# Fitting a helical minibinder to a DUF1854 protein

The target is a DUF1854 domain-containing protein from Eubacteriales, possibly one domain of a longer chain. The site combines strands and helices with several loops, one of them rich in phenylalanine, and mixes nonpolar patches with charged residues.

Target sequence: MMELTKKEVLQENNEKEIDESLQEYTQLKFIDPNKAVFSKTPGGFLSLHYNDKEYKRINVHRTFPFTRPNKYISVSDADKNEIGFILDMDELSRDHREIIDEELSVRYFTPEILKVNQIKEEFGYYYWDVETSSGSRKFTVQGGHSNMKTIDEIHLLIIDVDGNRYKVEDVTKIDSKYLKLIGALI

The starting minibinder, 65 residues long: MTLREFAEKIIDELSSYPQPFPAFAKGRRMALEEGVTPEDVRDVIQNAYAEGLYEIMDFADELLS

Co-folded model of the target and the binder:
């Protein structure tokens, strides 16, 4: 085995140190659930005590709201600077889980469409009139973009032109006279 | 284009926008190491659209054309 010179060893170590620094800069910062203290302020905002810092207002986001709702939860401060990520909501204490879940459920509110009263198509826009789990709704879906909206053949996630979310648990239960229009949306 | 290549391009595009989209991209890059499904990629695109990044759908469609 060849001996490496001192210069070659130092150069190799420097390259590893630089590479590790770049990885740390671009890598996720995972929040240790045993050291983080999440709470609600009197104003109703989420707050966090972590690493001897007080974040009086934080924001939480799901990076995969539909397919992985409990994984890789982004945590940022009031100025939208990254604090870190919760790898898995199941790692949180019950009390922490409840206050964070409450915030996420409001952010990703997705009422279920229980009945389709009418869908009209005009110039590539689809005008829905529906009954949902949260009351009657009328909304507009832009055509073309809808080809990216469903994950499986019977569950439908609908996002209207204003960014509101609606779900259909079983598209096969929708009145067959609207299935043609829905097929154009999927 | 492979699913991984498509996912990487979508994630890279998200990194070019103001917050919160770069933070979403970081979480999604880590998930690429665990493997992603077509459903995950649709979830990413639909969520960006729901958060107001409407042009993401056109970007995705252009990549697939």
């Amino acid at each position: 085995m060849m001996e490496l010179t001192k210069k070659e060893v130092l150069q190799e170590n420097n390259e590893k140190e630089i590479d590790e620094s770049l990885q740390e800069y671009t890598q996720l910062k995972f929040i240790d659930p045993n050291k983080a203290v999440f709470s609600k302020t009197p104003g109703g905002f989420l707050s966090l005590h972590y690493n001897d810092k007080e974040y009086k207002r934080i924001n939480v986001h799901r990076t995969f709201p539909f397919t992985r709702p409990n994984k890789y939860i982004s945590v940022s401060d009031a100025d939208k600077n990254e604090i870190g990520f919760i790898l898995d909501m199941d790692e949180l204490s019950r009390d922490h889980r409840e206050i964070i879940d409450e915030e996420l459920s409001v952010r990703y509110f997705t009422p279920e469409i229980l009945k389709v009263n009418q869908i009209k198509e005009e110039f590539g826009y689809y005008y829905w009139d529906v009954e949902t789990s949260s009351g009657s709704r009328k909304f507009t879906v832009q055509g073309g973009h809808s080809n990216m909206k469903t994950i499986d053949e019977i569950h439908l996630l609908i996002i209207d032109v204003d960014g509101n979310r609606y779900k259909v648990e079983d598209v096969t239960k929708i009145d067959s006279k609207y299935l043609k229009l829905i097929g154009a949306l999927i | 284009m492979t699913l991984r290549e498509f996912a990487e391009k979508i994630i890279d595009e998200l990194s070019s926008y103001p917050q919160p989209f770069p933070a979403f991209a970081k979480g999604r890059r880590m998930a690429l190491e665990e493997g992603v499904t077509p459903e995950d990629v649709r979830d990413v695109i639909q969520n960006a659209y729901a958060e107001g990044l409407y042009e993401i759908m056109d970007f995705a469609d252009e990549l697939l054309s």

All structures and outcomes here are computed rather than measured, with each mutant's effect inferred from its predicted interface.

## Helices 2 and 3 along the phenylalanine loop

The first mutant combines G27Q and E39I. Binder G27, in helix 2, lies at the edge of contact with target L28, T63, Y72 and F85, while E39, in helix 3, grazes target T67. Predicted affinity falls sharply, and the binder can no longer be placed reliably. Glutamine may be too large for the space over the glycine, though E39I could also be responsible.

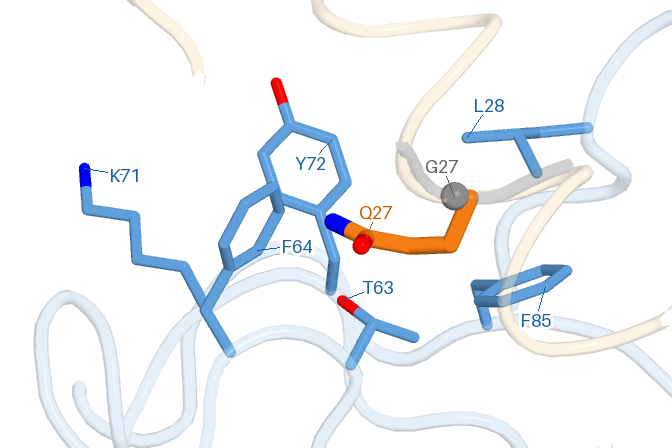
G27Q near target L28, T63, Y72 and F85, with the old side chain in gray, the new one in orange and target residues in blue. Dashes in these pictures mark polar contacts in a single prediction; a bond that most other predictions lack is treated as absent in the text.

Next come R42K, D43I and E51D, all in helix 3. Binder R42 skims target I151, and E51 forms a salt bridge with target R165. D43 nestles against target F64, F66 and T67, hydrogen bonding to the backbone of F66 and T67 and to the threonine side chain. This mutant is expected to be a much weaker binder, with no dependable pose. I suspect D43I most, since isoleucine cannot accept hydrogen bonds from the loop, but the mutations are not separated.

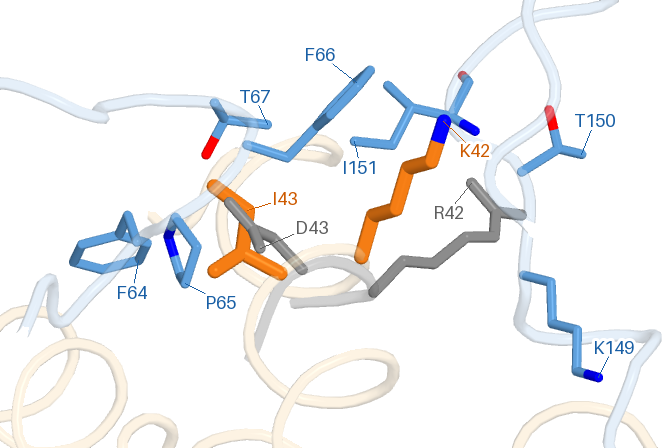
D43I and R42K with target F64 through T67 and K149 through I151.

E39I is then paired with N47R. Binder E39 has only its glancing contact with target T67, whereas N47 rests on target P65 and hydrogen bonds to target R165. The loss of predicted affinity is large, and no convincing complex forms. Arginine would bring bulk and positive charge beside target R165, although the E39I shared with the first mutant remains a possible cause.

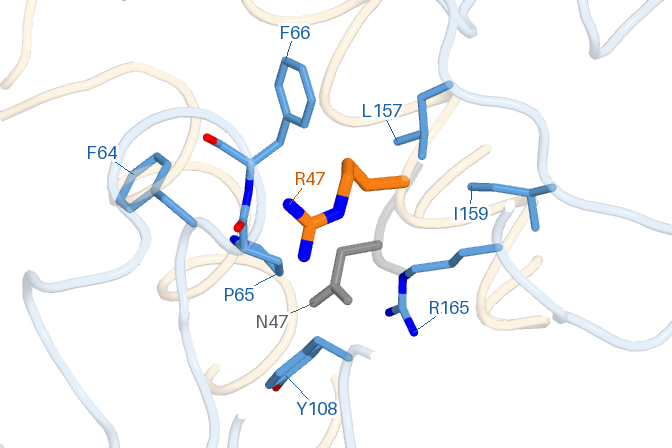
N47R among target P65, Y108, I159 and R165.

Another mutant carries E34I and Y54Q. Binder E34 makes a salt bridge with target R68 and a hydrogen bond to target Y72, while Y54, in helix 4, just reaches target H145. Predicted affinity drops steeply and the binder's position becomes uncertain. Losing the glutamate's polar partners is a plausible reason. The starting design remains the parent sequence.

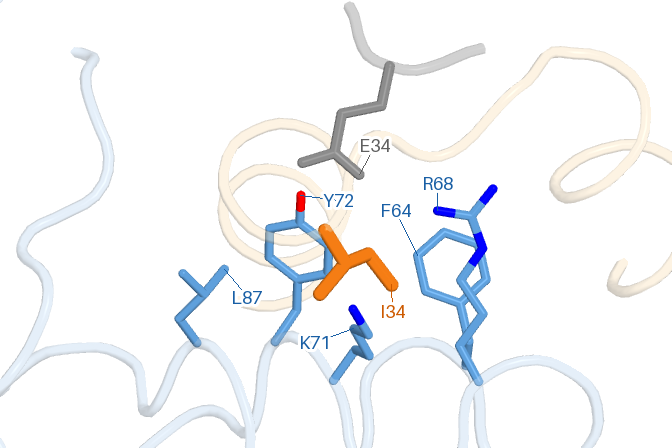
E34I beside target F64, R68 and Y72.

## Helix 1 and the contacts with target K80 and F64

K9E, S16K and Q19L come together. Binder K9 and S16, in helix 1, have no lasting contact with the target, and the loop residue Q19 leans on target K80. Predicted affinity is essentially unchanged, so the parent sequence stays. L19 still meets target K80, while the pose shifts and binder R28 loses its hydrogen bond to the target T63 backbone. The mutated positions seem tolerant.

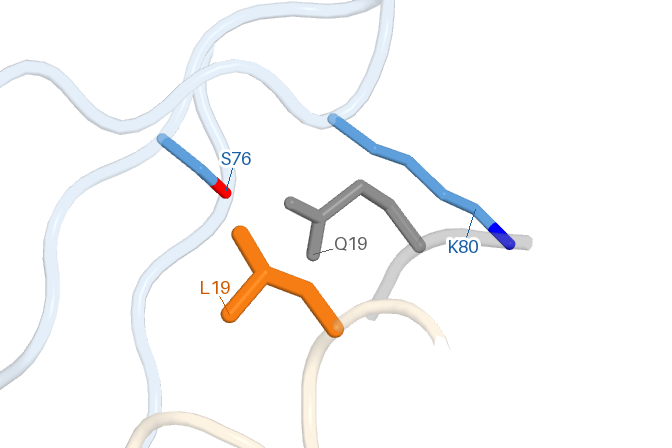
Q19L next to target S76 and K80.

S16K appears again, now with R28Y. Binder S16 is away from the interface, but R28 lies across target T63 and F64 and bonds to the T63 backbone. The result is expected to be a much stronger binder, and both mutations enter the parent sequence. Y28 sits against target F64, binder M30 gains target F85, and binder N47 now hydrogen bonds to the backbone of target R62 and T63. Because K16 stays clear of the target and was present in the preceding neutral mutant, R28Y is the likelier cause. An aromatic ring against the phenylalanine may seat both helices better.

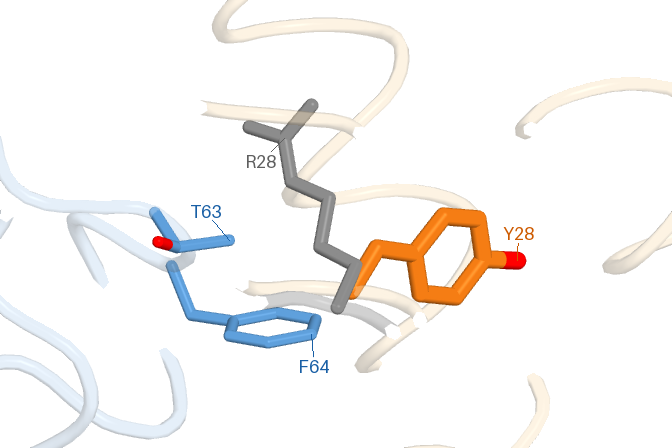
R28Y with target T63 and F64.

## The target's I159 strand and neighbouring loops

On this parent sequence, Y49W and A50G alter adjacent helix 3 positions. Binder Y49 touches target I159 and the S146 to M148 stretch, hydrogen bonding to that loop's backbone, and A50 touches target R165. Predicted affinity holds about level, and neither mutation is kept. W49 extends to target K149 and L157 but retains only the backbone bond to S146, while the G50 backbone bonds to target R165. Added packing may simply offset lost hydrogen bonds.

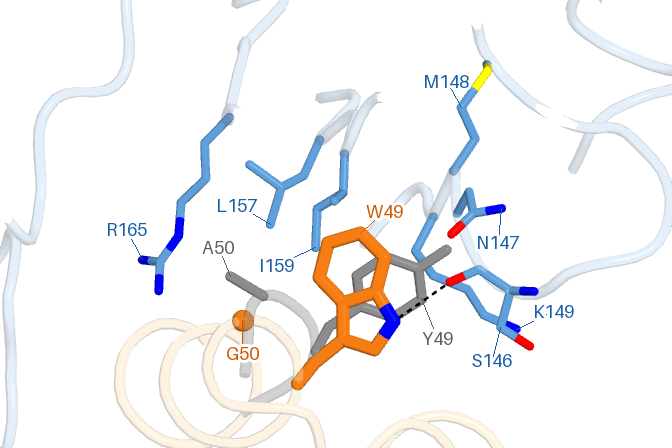
Y49W and A50G with target S146 through K149, L157, I159 and R165.

The next mutant brings Y28Q, M30F and N47F. Binder Y28 covers target F64, M30 fits among target L28, F30, Y72 and F85, and N47 bonds to the target R62 and T63 backbone beside P65. Predicted affinity falls a long way. Q28 touches target F64 and bonds to the T63 backbone, but the new phenylalanine at 30 misses target F85. F47 contacts target P65 and Y108 without the backbone bonds, and binder E51 loses its salt bridges to target R107 and R165. Any of these losses, or that of the tyrosine ring, could contribute.

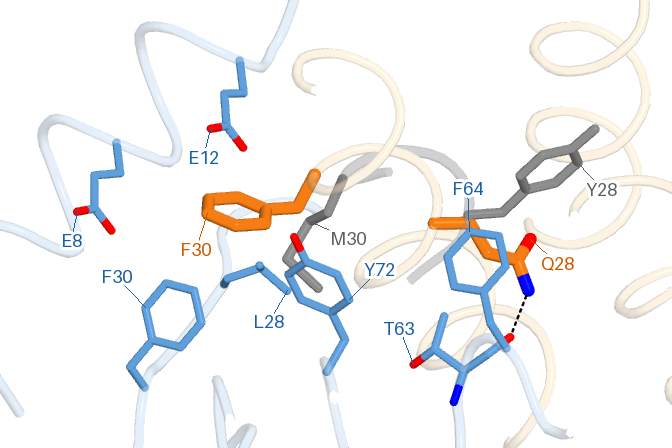
M30F and Y28Q with target L28, F30, T63, F64 and Y72.

E39R and D43M replace acidic residues in helix 3. Binder E39 brushes target T67, and D43 holds the target F66 and T67 backbone through hydrogen bonds. A far weaker binder is expected, without a trustworthy pose. Methionine, like isoleucine before it, cannot reproduce the aspartate's bonds, which would explain both results, though each mutant has other changes too.

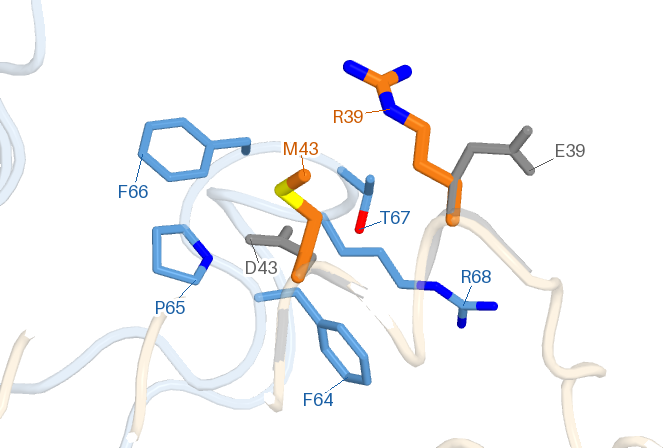
D43M and E39R along the target loop from F64 to R68.

F24I and Y49S each remove a ring. Binder F24 lies against target H61, and Y49 engages target S146 through M148 and I159. There is little change in predicted affinity, and the parent sequence is retained. I24 only grazes target T63 and S49 has no regular partner, while binder Y54 picks up a hydrogen bond to target N147. That bond may compensate, or the rings may contribute less than their contacts suggest.

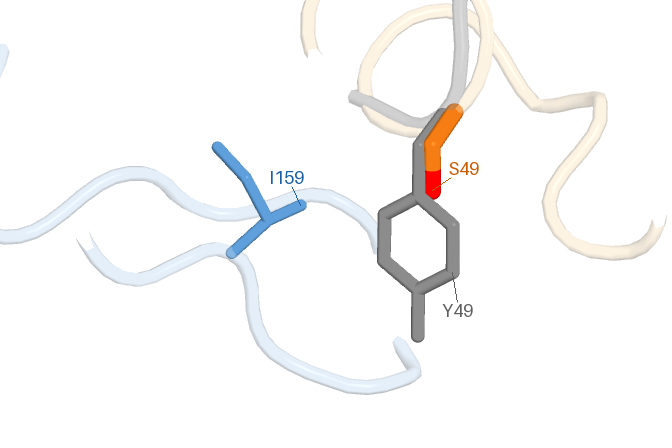
Y49S with target I159.

## Helix 4 and the helix 2 face

A31P, Y54E and M57L are introduced together. Binder A31, in helix 2, contacts target F64 and Y72. In helix 4, Y54 skims target S146 and N147, and M57 lies along target M148 through T150. Predicted affinity rises, and this becomes the parent sequence. P31 keeps the alanine's partners and adds target R68, E54 makes no steady contact, and L57 moves to target Q142, S146 and N147. In the shifted pose, binder R42 bonds to the backbone of target S146 and K149, although A50 and E51 lose their interactions with target R165. A snugger proline or the rearranged loop contacts could account for the gain, but no single mutation can be credited.

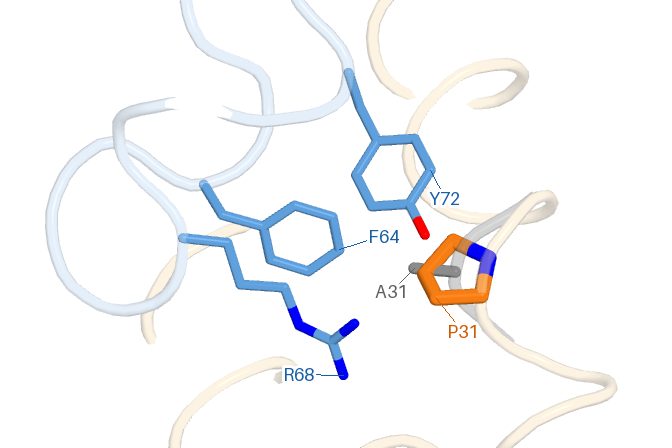
A31P against target F64, R68 and Y72.

S15T and G27I follow. Binder S15 now hydrogen bonds to target Y25, and G27 faintly contacts target T63, F64, Y72 and F85. The mutant is expected to bind far more weakly, and its placement is unresolved. Threonine keeps a hydroxyl, so crowding at 27 seems the better explanation, and it would fit the earlier glutamine too.

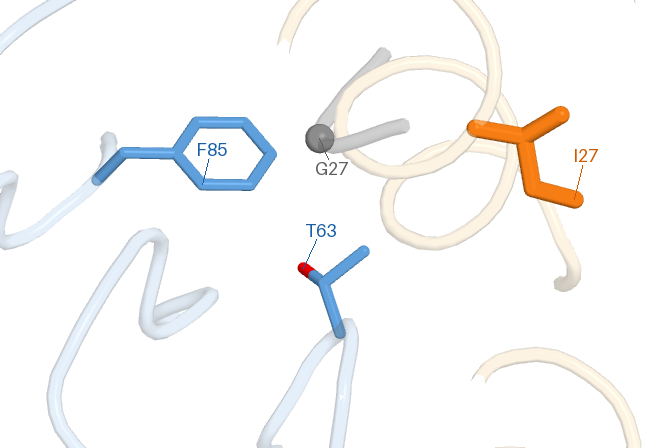
G27I near target T63 and F85.

With S15A, Y49F and L57Q, the changes span several helices. Binder S15 bonds to target Y25, Y49 bonds to target Q142 and touches I159, and L57 meets target Q142, S146 and N147. Predicted affinity falls. A15 loses contact, F49 lies on target N147, M148 and I159, and Q57 reaches target M148 and K149, bonding to the latter's backbone. The binder shifts, its R42 exchanging target S146 for D152 and H155. The missing hydroxyls may matter, but with both gains and losses the contacts give no clear answer.

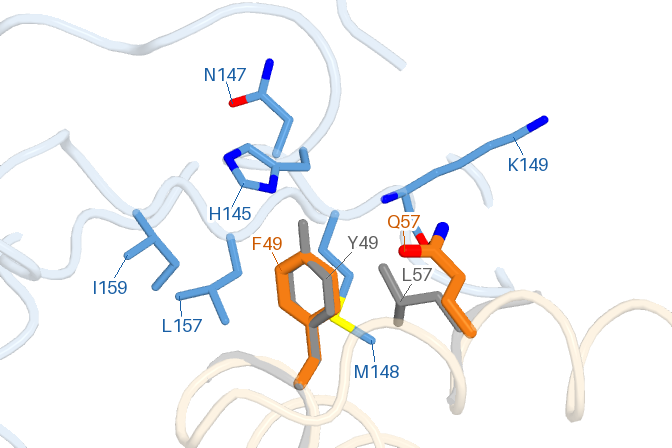
Y49F and L57Q with target N147, M148, K149 and I159.

E34F is combined with Y49N. In this parent sequence, binder E34 only skirts target R68 and Y72, while Y49 contacts target Q142 and I159. Predicted affinity declines heavily, leaving no credible pose. Since serine at 49 was tolerated earlier, I lean toward E34F, echoing the hydrophobic substitution E34I. The pose has changed since then, however, and the glutamate's faint contacts do not explain so large a loss.

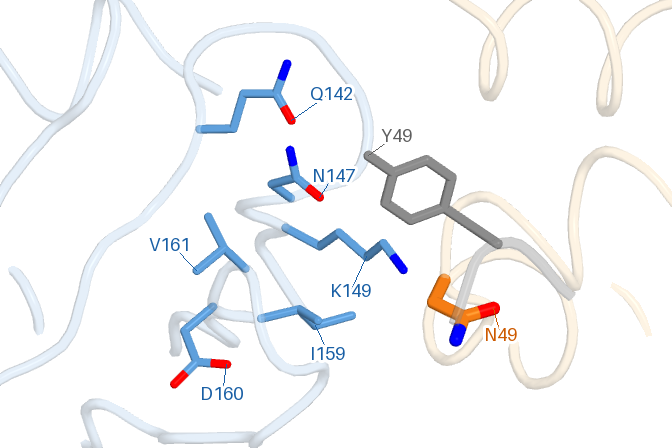
Y49N among target Q142, N147, K149 and I159.

K26S and A50Y shorten one side chain and enlarge another. Binder K26 stretches over target L28 and F85 and forms a salt bridge with target E82, while A50 abuts target I159. This mutant is expected to be a much weaker binder. S26 keeps just a hydrogen bond to target E82. Y50 spreads over target T110, L157, I159 and R165 and bonds to the Y166 backbone, but the pose shifts, parting binder P31 from target R68 and binder R42 from target S146. The lost lysine contacts, displacement by the tyrosine, or both may be responsible.

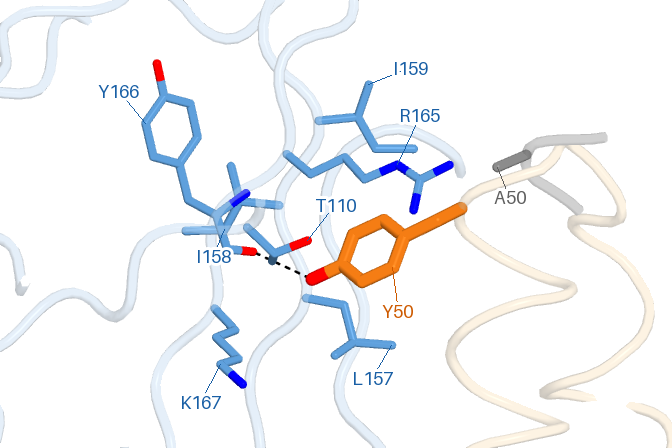
A50Y with target T110, L157, I159, R165 and Y166.

## The interface as a whole

The best design carries S16K, R28Y, A31P, Y54E and M57L. Its interface is confidently modelled, and it is expected to be a much stronger binder than the starting design.

Its sequence: MTLREFAEKIIDELSKYPQPFPAFAKGYRMPLEEGVTPEDVRDVIQNAYAEGLEEILDFADELLS

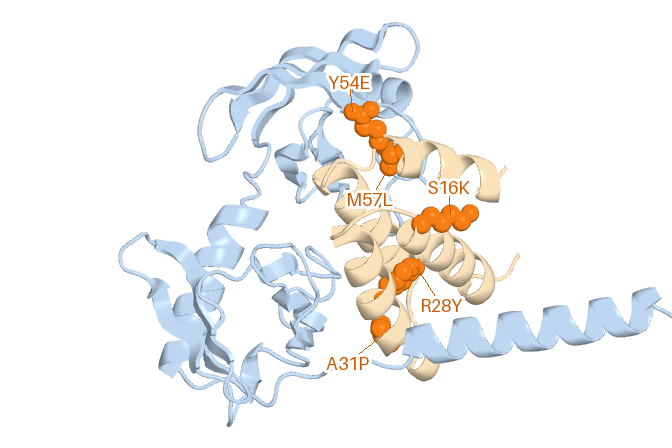
The whole final complex, with the target in pale blue, the binder in pale orange and side chains that differ from the start as orange spheres.

The predictions favor a binder built around the target loop from R62 to R68, though each preference is inferred from mutations made in groups. Target F64 is best served by an aromatic residue at binder position 28, with P31 and V44 alongside. The loop's backbone appears to want short polar side chains, D43 and N47, supported by binder D40 pairing with target R68. Nearby, the favored arrangement has a flexible binder M30 among target L28, F30, Y72 and F85, and a long, positive K26 reaching target E82. On the other side, binder R42, Q46, L57 and D61 engage the target segment from Q142 to K149.

Binder positions 9, 16, 19 and 24 look permissive, and 49 can be, depending on context. The predictions argue for keeping glycine at 27 and a small residue at 50, and against hydrophobic replacements at 34 or 43 and bulky ones at 47. E39 is also safest left alone, since every mutant that changes it loses predicted affinity, although its own role is never isolated.